Researcher: The target is L-rhamnose mutarotase from Pseudomonadota: MTRRFCFALDLHDDADLIARYKAWHAPGQVPGPIIRSIREADIQSMEIWQAHDRMFMIMEVGDAFAPDAKAAADAASEDVQAWERLMWEFQKPLPKARPGEKWVAMTRIFTLEEQP

The starting nanobody is: EVQLVESGGGVVQPGGSLRLSCAASGFTISRDVMYWYRQAAGIERELIASIDLSGYTSYVDSVKGRFTISRDNSENTMYLQMNSLRAEDTGLYYCAKPKGLIAFGWDIDKYLKYWGQGTLVTVSS

Co-folded model of the target and the binder:
Amino acid sequence: MTRRFCFALDLHDDADLIARYKAWHAPGQVPGPIIRSIREADIQSMEIWQAHDRMFMIMEVGDAFAPDAKAAADAASEDVQAWERLMWEFQKPLPKARPGEKWVAMTRIFTLEEQP
Amino acid sequence: EVQLVESGGGVVQPGGSLRLSCAASGFTISRDVMYWYRQAAGIERELIASIDLSGYTSYVDSVKGRFTISRDNSENTMYLQMNSLRAEDTGLYYCAKPKGLIAFGWDIDKYLKYWGQGTLVTVSS
Repeated sequence: MTRRFCFALDLHDDADLIARYKAWHAPGQVPGPIIRSIREADIQSMEIWQAHDRMFMIMEVGDAFAPDAKAAADAASEDVQAWERLMWEFQKPLPKARPGEKWVAMTRIFTLEEQP
Repeated sequence: EVQLVESGGGVVQPGGSLRLSCAASGFTISRDVMYWYRQAAGIERELIASIDLSGYTSYVDSVKGRFTISRDNSENTMYLQMNSLRAEDTGLYYCAKPKGLIAFGWDIDKYLKYWGQGTLVTVSS
């Protein structure tokens, strides 16, 4: 059984920073330890979509995925911490994010399957 | 050893100002997201402000426009300038940080590992 999570986040509105952010996410460019950390957390798929300075992430996770365990593992990993410090150079909090909040969890407000 | 020490609290009249300090040791303040919280008597701690690695600041609505967070990287110290103080601002003020950076919009309060002892701010006439 899989669970779906959706998140929003902005980028600093600077063409060079946006281009570098996208380059870091090109196939093969994300450091191996980051990819392994994601897979080890039972995140079965993850995509980031971008329009101008706005981003959307969708991920599907398995039964073993635990947000607290992922957060604890990330905090203890020097590789993940280095990656997150790099990401903070590009990423901009949403205007209504709580202080310090990065990827903001979204709420589904419509699904066709629930329509008559 | 990570330590956070708040100072600068005191008694002020409504409309007054105070500047709080958070002296950090055991880590470099500019490499983390730093937070200010406050706690009024009988209430859970309330997140009020943050400053991130790039110096971007964020505030909850109740303090926006009245409080300003800043930092001095050479002194490894964060500040909270509080202006136009009100009775409801009375409480114990804490600085805090997580063990490491958190990417997702989970409940950040759960991941704050390091806290100072707090500095008391009393706003009364």

Where does it sit?

Modeller: CDR1 and CDR2 meet the target's helical R85 and W88 and its loop around P99. CDR3 reaches target strand residues F5, F7, M57 and M59, along with W103 and helical P67 and D68. Numbering is sequential along each chain, not by an antibody scheme. All structures and outcomes here are computed, not measured. Each mutant is compared with the template, the best design so far.

Researcher: Binder A103 shares a backbone hydrogen bond with target W103, while F104 rests against target F7, M57, M59 and W103. What does A103->H + F104->V do?

Modeller: It is predicted to be deleterious. H103 hydrogen-bonds to target E84 but loses the backbone link, and V104 reaches only F7 and W103. Valine may underfill this hydrophobic patch, though either substitution could be responsible.

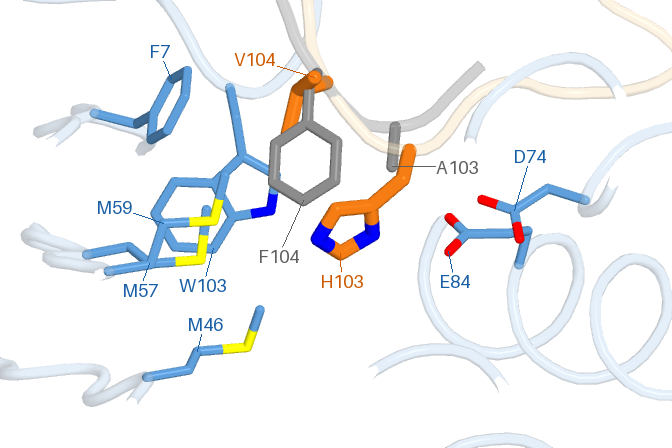
A103->H + F104->V, with old side chains gray, new ones orange and target residues, including F7, M57, M59, E84 and W103, blue. Dashes in these pictures mark polar contacts in a single prediction; only those that persist from model to model count as bonds in the text.

Researcher: And G105->N + Y111->L? G105 also pairs with the target's W103 backbone; Y111 contacts target A71 and hydrogen-bonds to D68.

Modeller: Predicted binding is unchanged. N105 bonds to the target's G100 backbone instead, and L111 keeps only A71, suggesting that neither original hydrogen bond is essential.

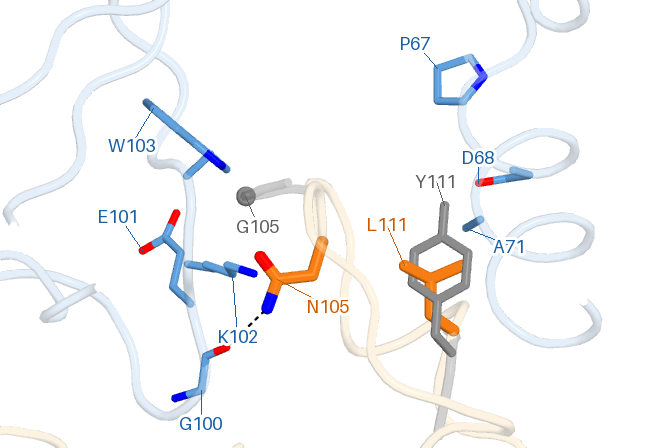
G105->N + Y111->L beside target D68, A71, G100 and W103.

Researcher: Y35 lies against target G100, and W106 against target F5, F7 and P67. What about Y35->L + W106->V?

Modeller: The pair is predicted to be neutral. L35 just grazes target P99, and V106 target P67 and A71. New hydrogen bonds from binder S54 to target H12 and W88 may compensate.

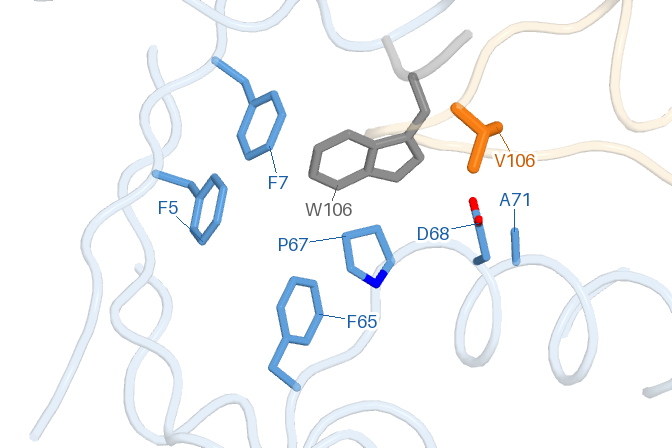
W106->V beside target F5, F7, P67 and A71.

Researcher: How about K99->Q + G105->Y, where K99 touches target A75 and G105 has that backbone bond?

Modeller: No real change is expected. Q99 keeps A75, while Y105 trades the bond for packing against target E101, perhaps an even exchange.

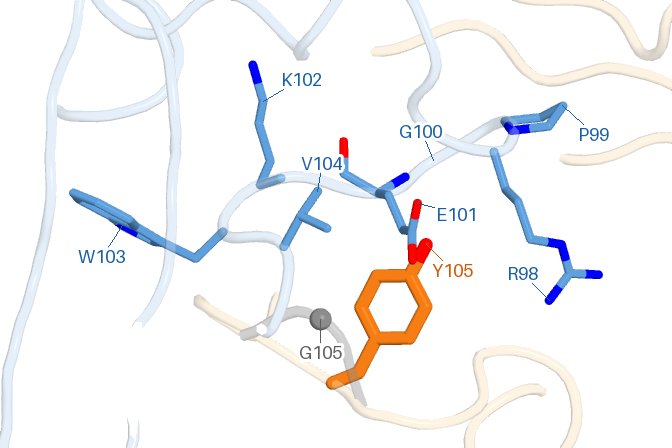
G105->Y beside target E101 and W103.

Researcher: L53 leans on target R85 and W88, and W106 on target F5, F7 and P67. What happens with L53->D + W106->V?

Modeller: Predicted binding is sharply reduced, and no reliable arrangement of the complex emerges. Since V106 is tolerated alongside L35, suspicion falls on D53, whose charge probably suits the tryptophan surface poorly.

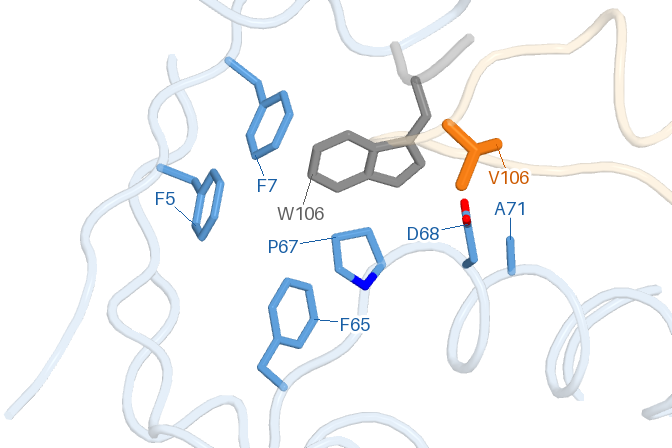
W106->V with target F5, F7 and P67.

Researcher: And Y35->F + G100->Y? Y35 touches target G100, while the binder's own G100 skims target A75 and Q81.

Modeller: This is an equivalent predicted binder. F35 keeps its contact and Y100 settles against A75 and Q81, but binder K99 loses A75, possibly cancelling the gain.

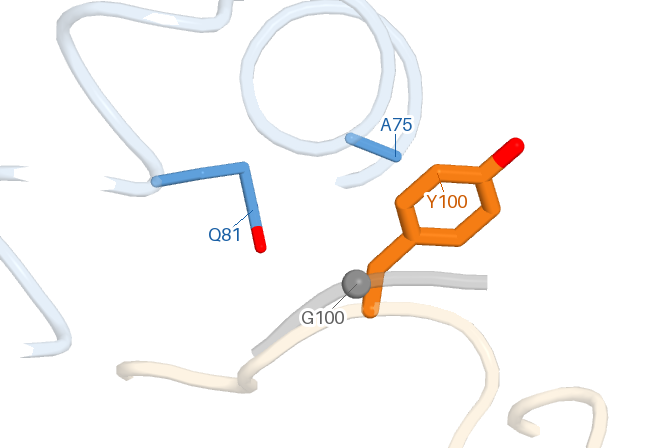
Binder G100->Y beside target A75 and Q81.

Researcher: S50 touches target P99 and hydrogen-bonds to the target's G100 backbone; D107 has no lasting contact. What of S50->E + D107->N?

Modeller: It is expected to help, and becomes the template. E50 retains both contacts, N107 brushes target D68, and binder Y56 gains target H12 and K92. Removing a negative charge near D68 may contribute, but neither substitution is isolated.

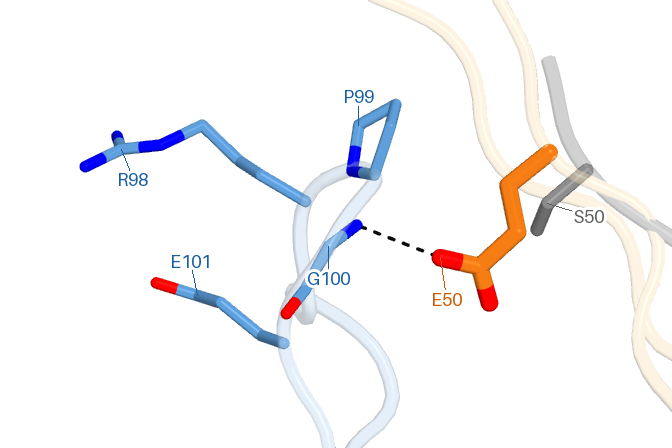
S50->E beside target R98, P99 and G100.

Researcher: What about A103->K + L112->M? A103 has its backbone bond to target W103, and L112 no consistent partner.

Modeller: The pair is predicted to stabilize the complex and is carried forward. K103 keeps the bond, lies along W103 and forms a salt bridge with target E84. M112 remains unengaged, so lysine's reach and charge are the likelier explanation.

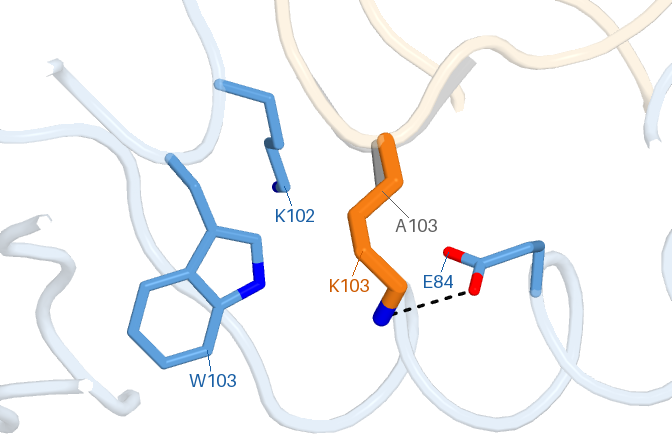
A103->K beside target E84 and W103.

Researcher: S54 now hydrogen-bonds to the target's W88 backbone, and I102 grazes target A71 and K102. How does S54->G + I102->L fare?

Modeller: Predicted binding stays about level. G54 loses the bond while L102 sits more firmly on A71, which may offset it.

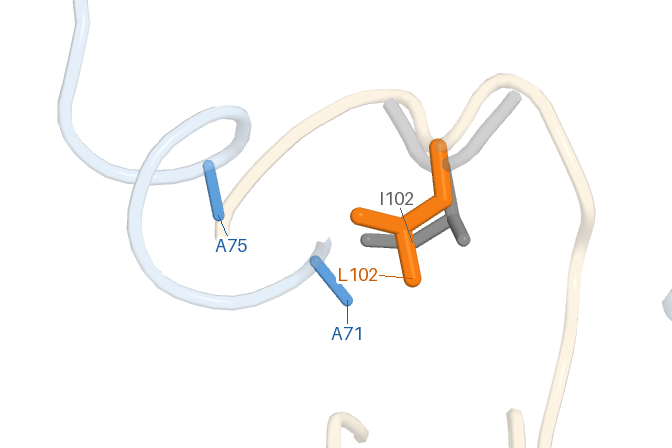
I102->L beside target A71 and A75.

Researcher: And S58->E + G100->T? S58 rests on target P99, and binder G100 skims target A75 and Q81.

Modeller: That is expected to hurt badly. T100 meets A75, but E58 holds no stable contact, and binder E50 loses target P99 and G100. Another carboxylate near binder E50 and target E101 may push the loop away.

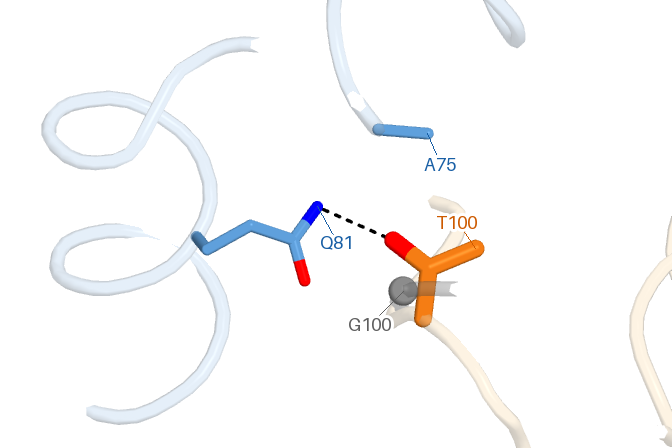
Binder G100->T beside target A75 and Q81.

Researcher: Y35 now only brushes target G100, while F104 covers target F7, M57, M59 and W103. What does Y35->S + F104->L give?

Modeller: A poorer predicted binder. S35 disengages and L104 misses M57. Leucine may cover the patch less fully than a broad aromatic ring, though S35 could share the blame.

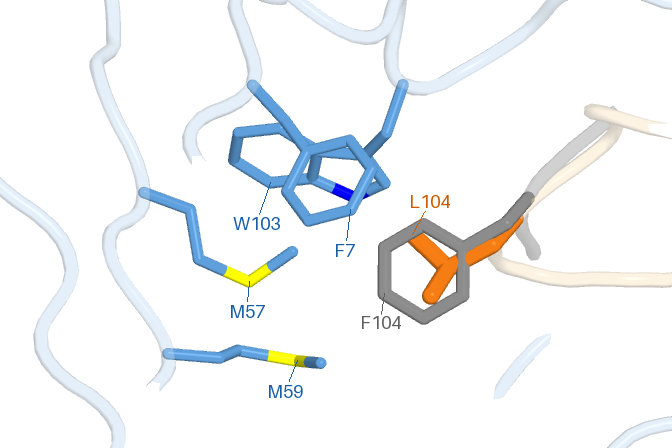
F104->L beside target F7, M57, M59 and W103.

Researcher: What of F104->M + K110->Y, involving that same patch and K110's salt bridge to target D68?

Modeller: It is predicted to destabilize the complex. M104 misses target M59, and Y110 touches D68 without pairing with its charge. Both losses plausibly matter.

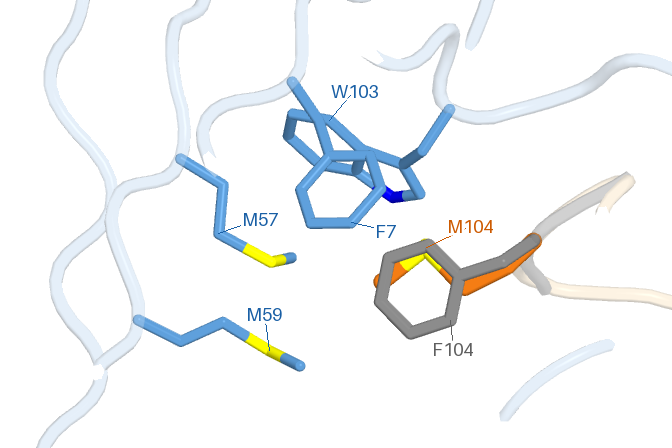
F104->M beside target F7, M57, M59 and W103.

Researcher: And S58->K + I102->S? S58 touches target P99, and I102 lightly contacts target A71 and K102.

Modeller: Predicted binding is improved, making this the template. K58 stretches along target P93, A97, R98 and P99 and hydrogen-bonds to the E101 backbone. S102 meets target A71 and hydrogen-bonds to D74. Binder F104 also shifts from target F7 toward I43, F65 and K70. Lysine's length probably suits the loop, and serine's hydroxyl the acidic D74.

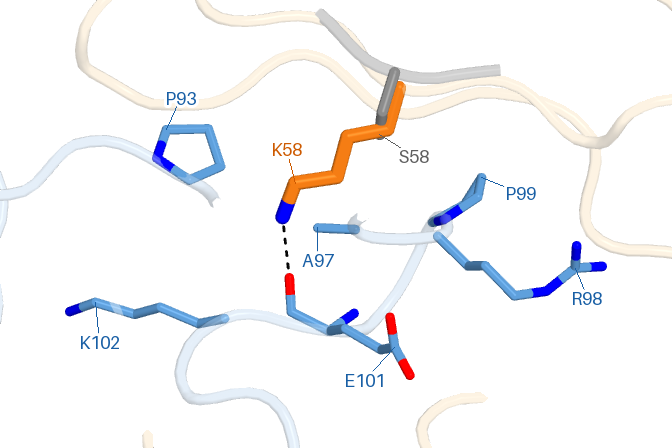
S58->K beside target P93, A97, R98, P99 and E101.

Researcher: D32 grazes target R85; Y56 hydrogen-bonds to target H12 and lies against H12, K92 and P93. How about D32->S + Y56->T?

Modeller: It is predicted to be strongly deleterious. Neither new residue maintains contact, and binder R31 loses its backbone bond to R85. Threonine is probably too short to replace the ring, while S32 may unsettle CDR1.

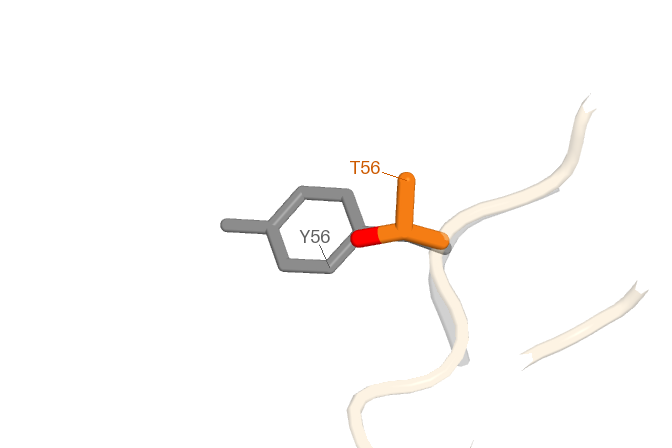
Y56->T, with the old binder laid onto the new pose.

Researcher: What about E50->S + G105->N? E50 touches target P99 and bonds to the target's G100 backbone; G105 now just skims target A71 and G100.

Modeller: The predicted effect is neutral, so the template stays. S50 keeps only P99, and N105 brushes A71. Binder K58 switches its hydrogen bonding to the backbone of target L94 and P95, perhaps keeping the loop secured.

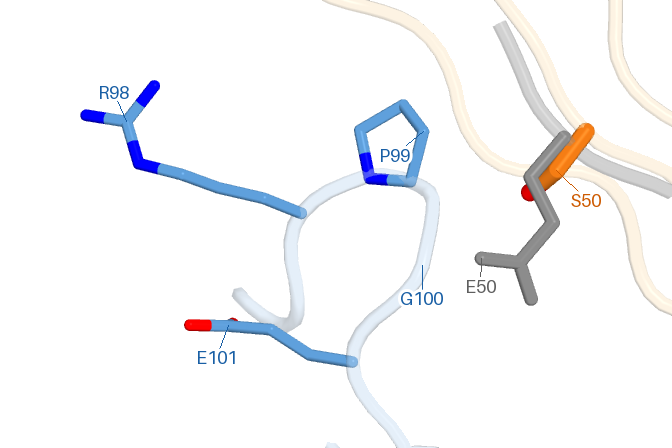
E50->S beside target P99 and G100.

Researcher: And E50->S + K58->S, with E50 on target P99 and G100, and K58 along the loop from P93 to E101?

Modeller: Predicted binding is reduced. S50 keeps both contacts, but S58 reaches only P99, and binder Y56 loses target H12 and K92. Because E50->S is tolerated alongside N105, losing the lysine is the likely cause.

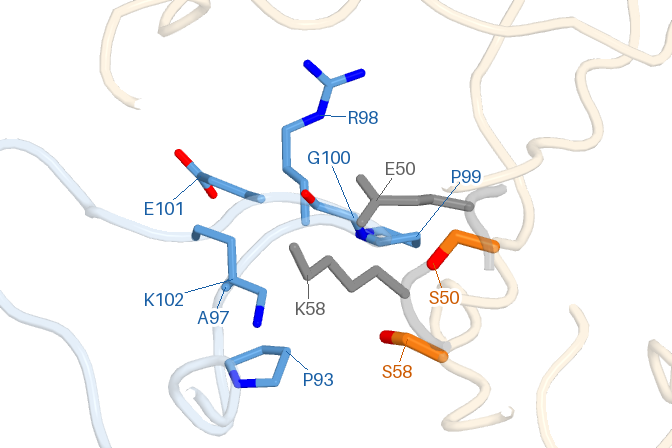
E50->S + K58->S beside target P93, P99, G100 and E101.

Researcher: Which design comes out best?

Modeller: The one carrying S50->E + S58->K + I102->S + A103->K + D107->N + L112->M, a far better predicted binder than the start: EVQLVESGGGVVQPGGSLRLSCAASGFTISRDVMYWYRQAAGIERELIAEIDLSGYTKYVDSVKGRFTISRDNSENTMYLQMNSLRAEDTGLYYCAKPKGLSKFGWNIDKYMKYWGQGTLVTVSS

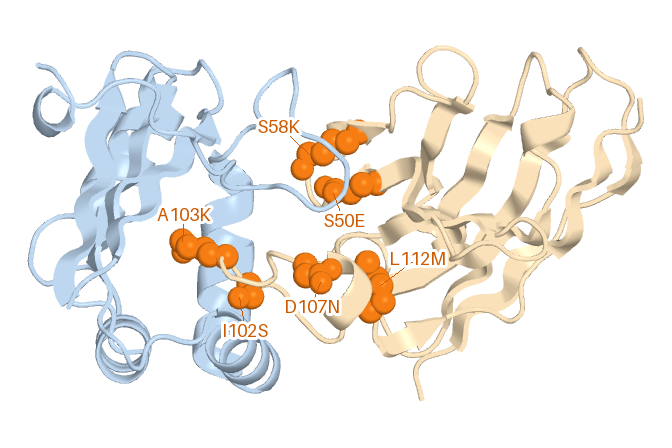
The final complex, with the target pale blue, the binder pale orange and side chains that differ from the start as orange spheres.

Researcher: What does this target want from a binder?

Modeller: In CDR2, the predictions favor a hydrophobic L53 against target R85 and W88, an aromatic Y56 reaching target H12, and a long, positive K58 along the target's P93 to E101 loop. In CDR3, they favor a small, polar S102 by target D74, phenylalanine at 104 on the hydrophobic patch, and lysines at 103 and 110 facing target E84 and D68. Binder positions 50, 99 and 105 appear more forgiving. The predictions argue against acidic residues at binder 53 or 58, shortening Y56 or replacing F104's ring with an aliphatic side chain. Since the substitutions come in pairs, each single-position preference remains an inference.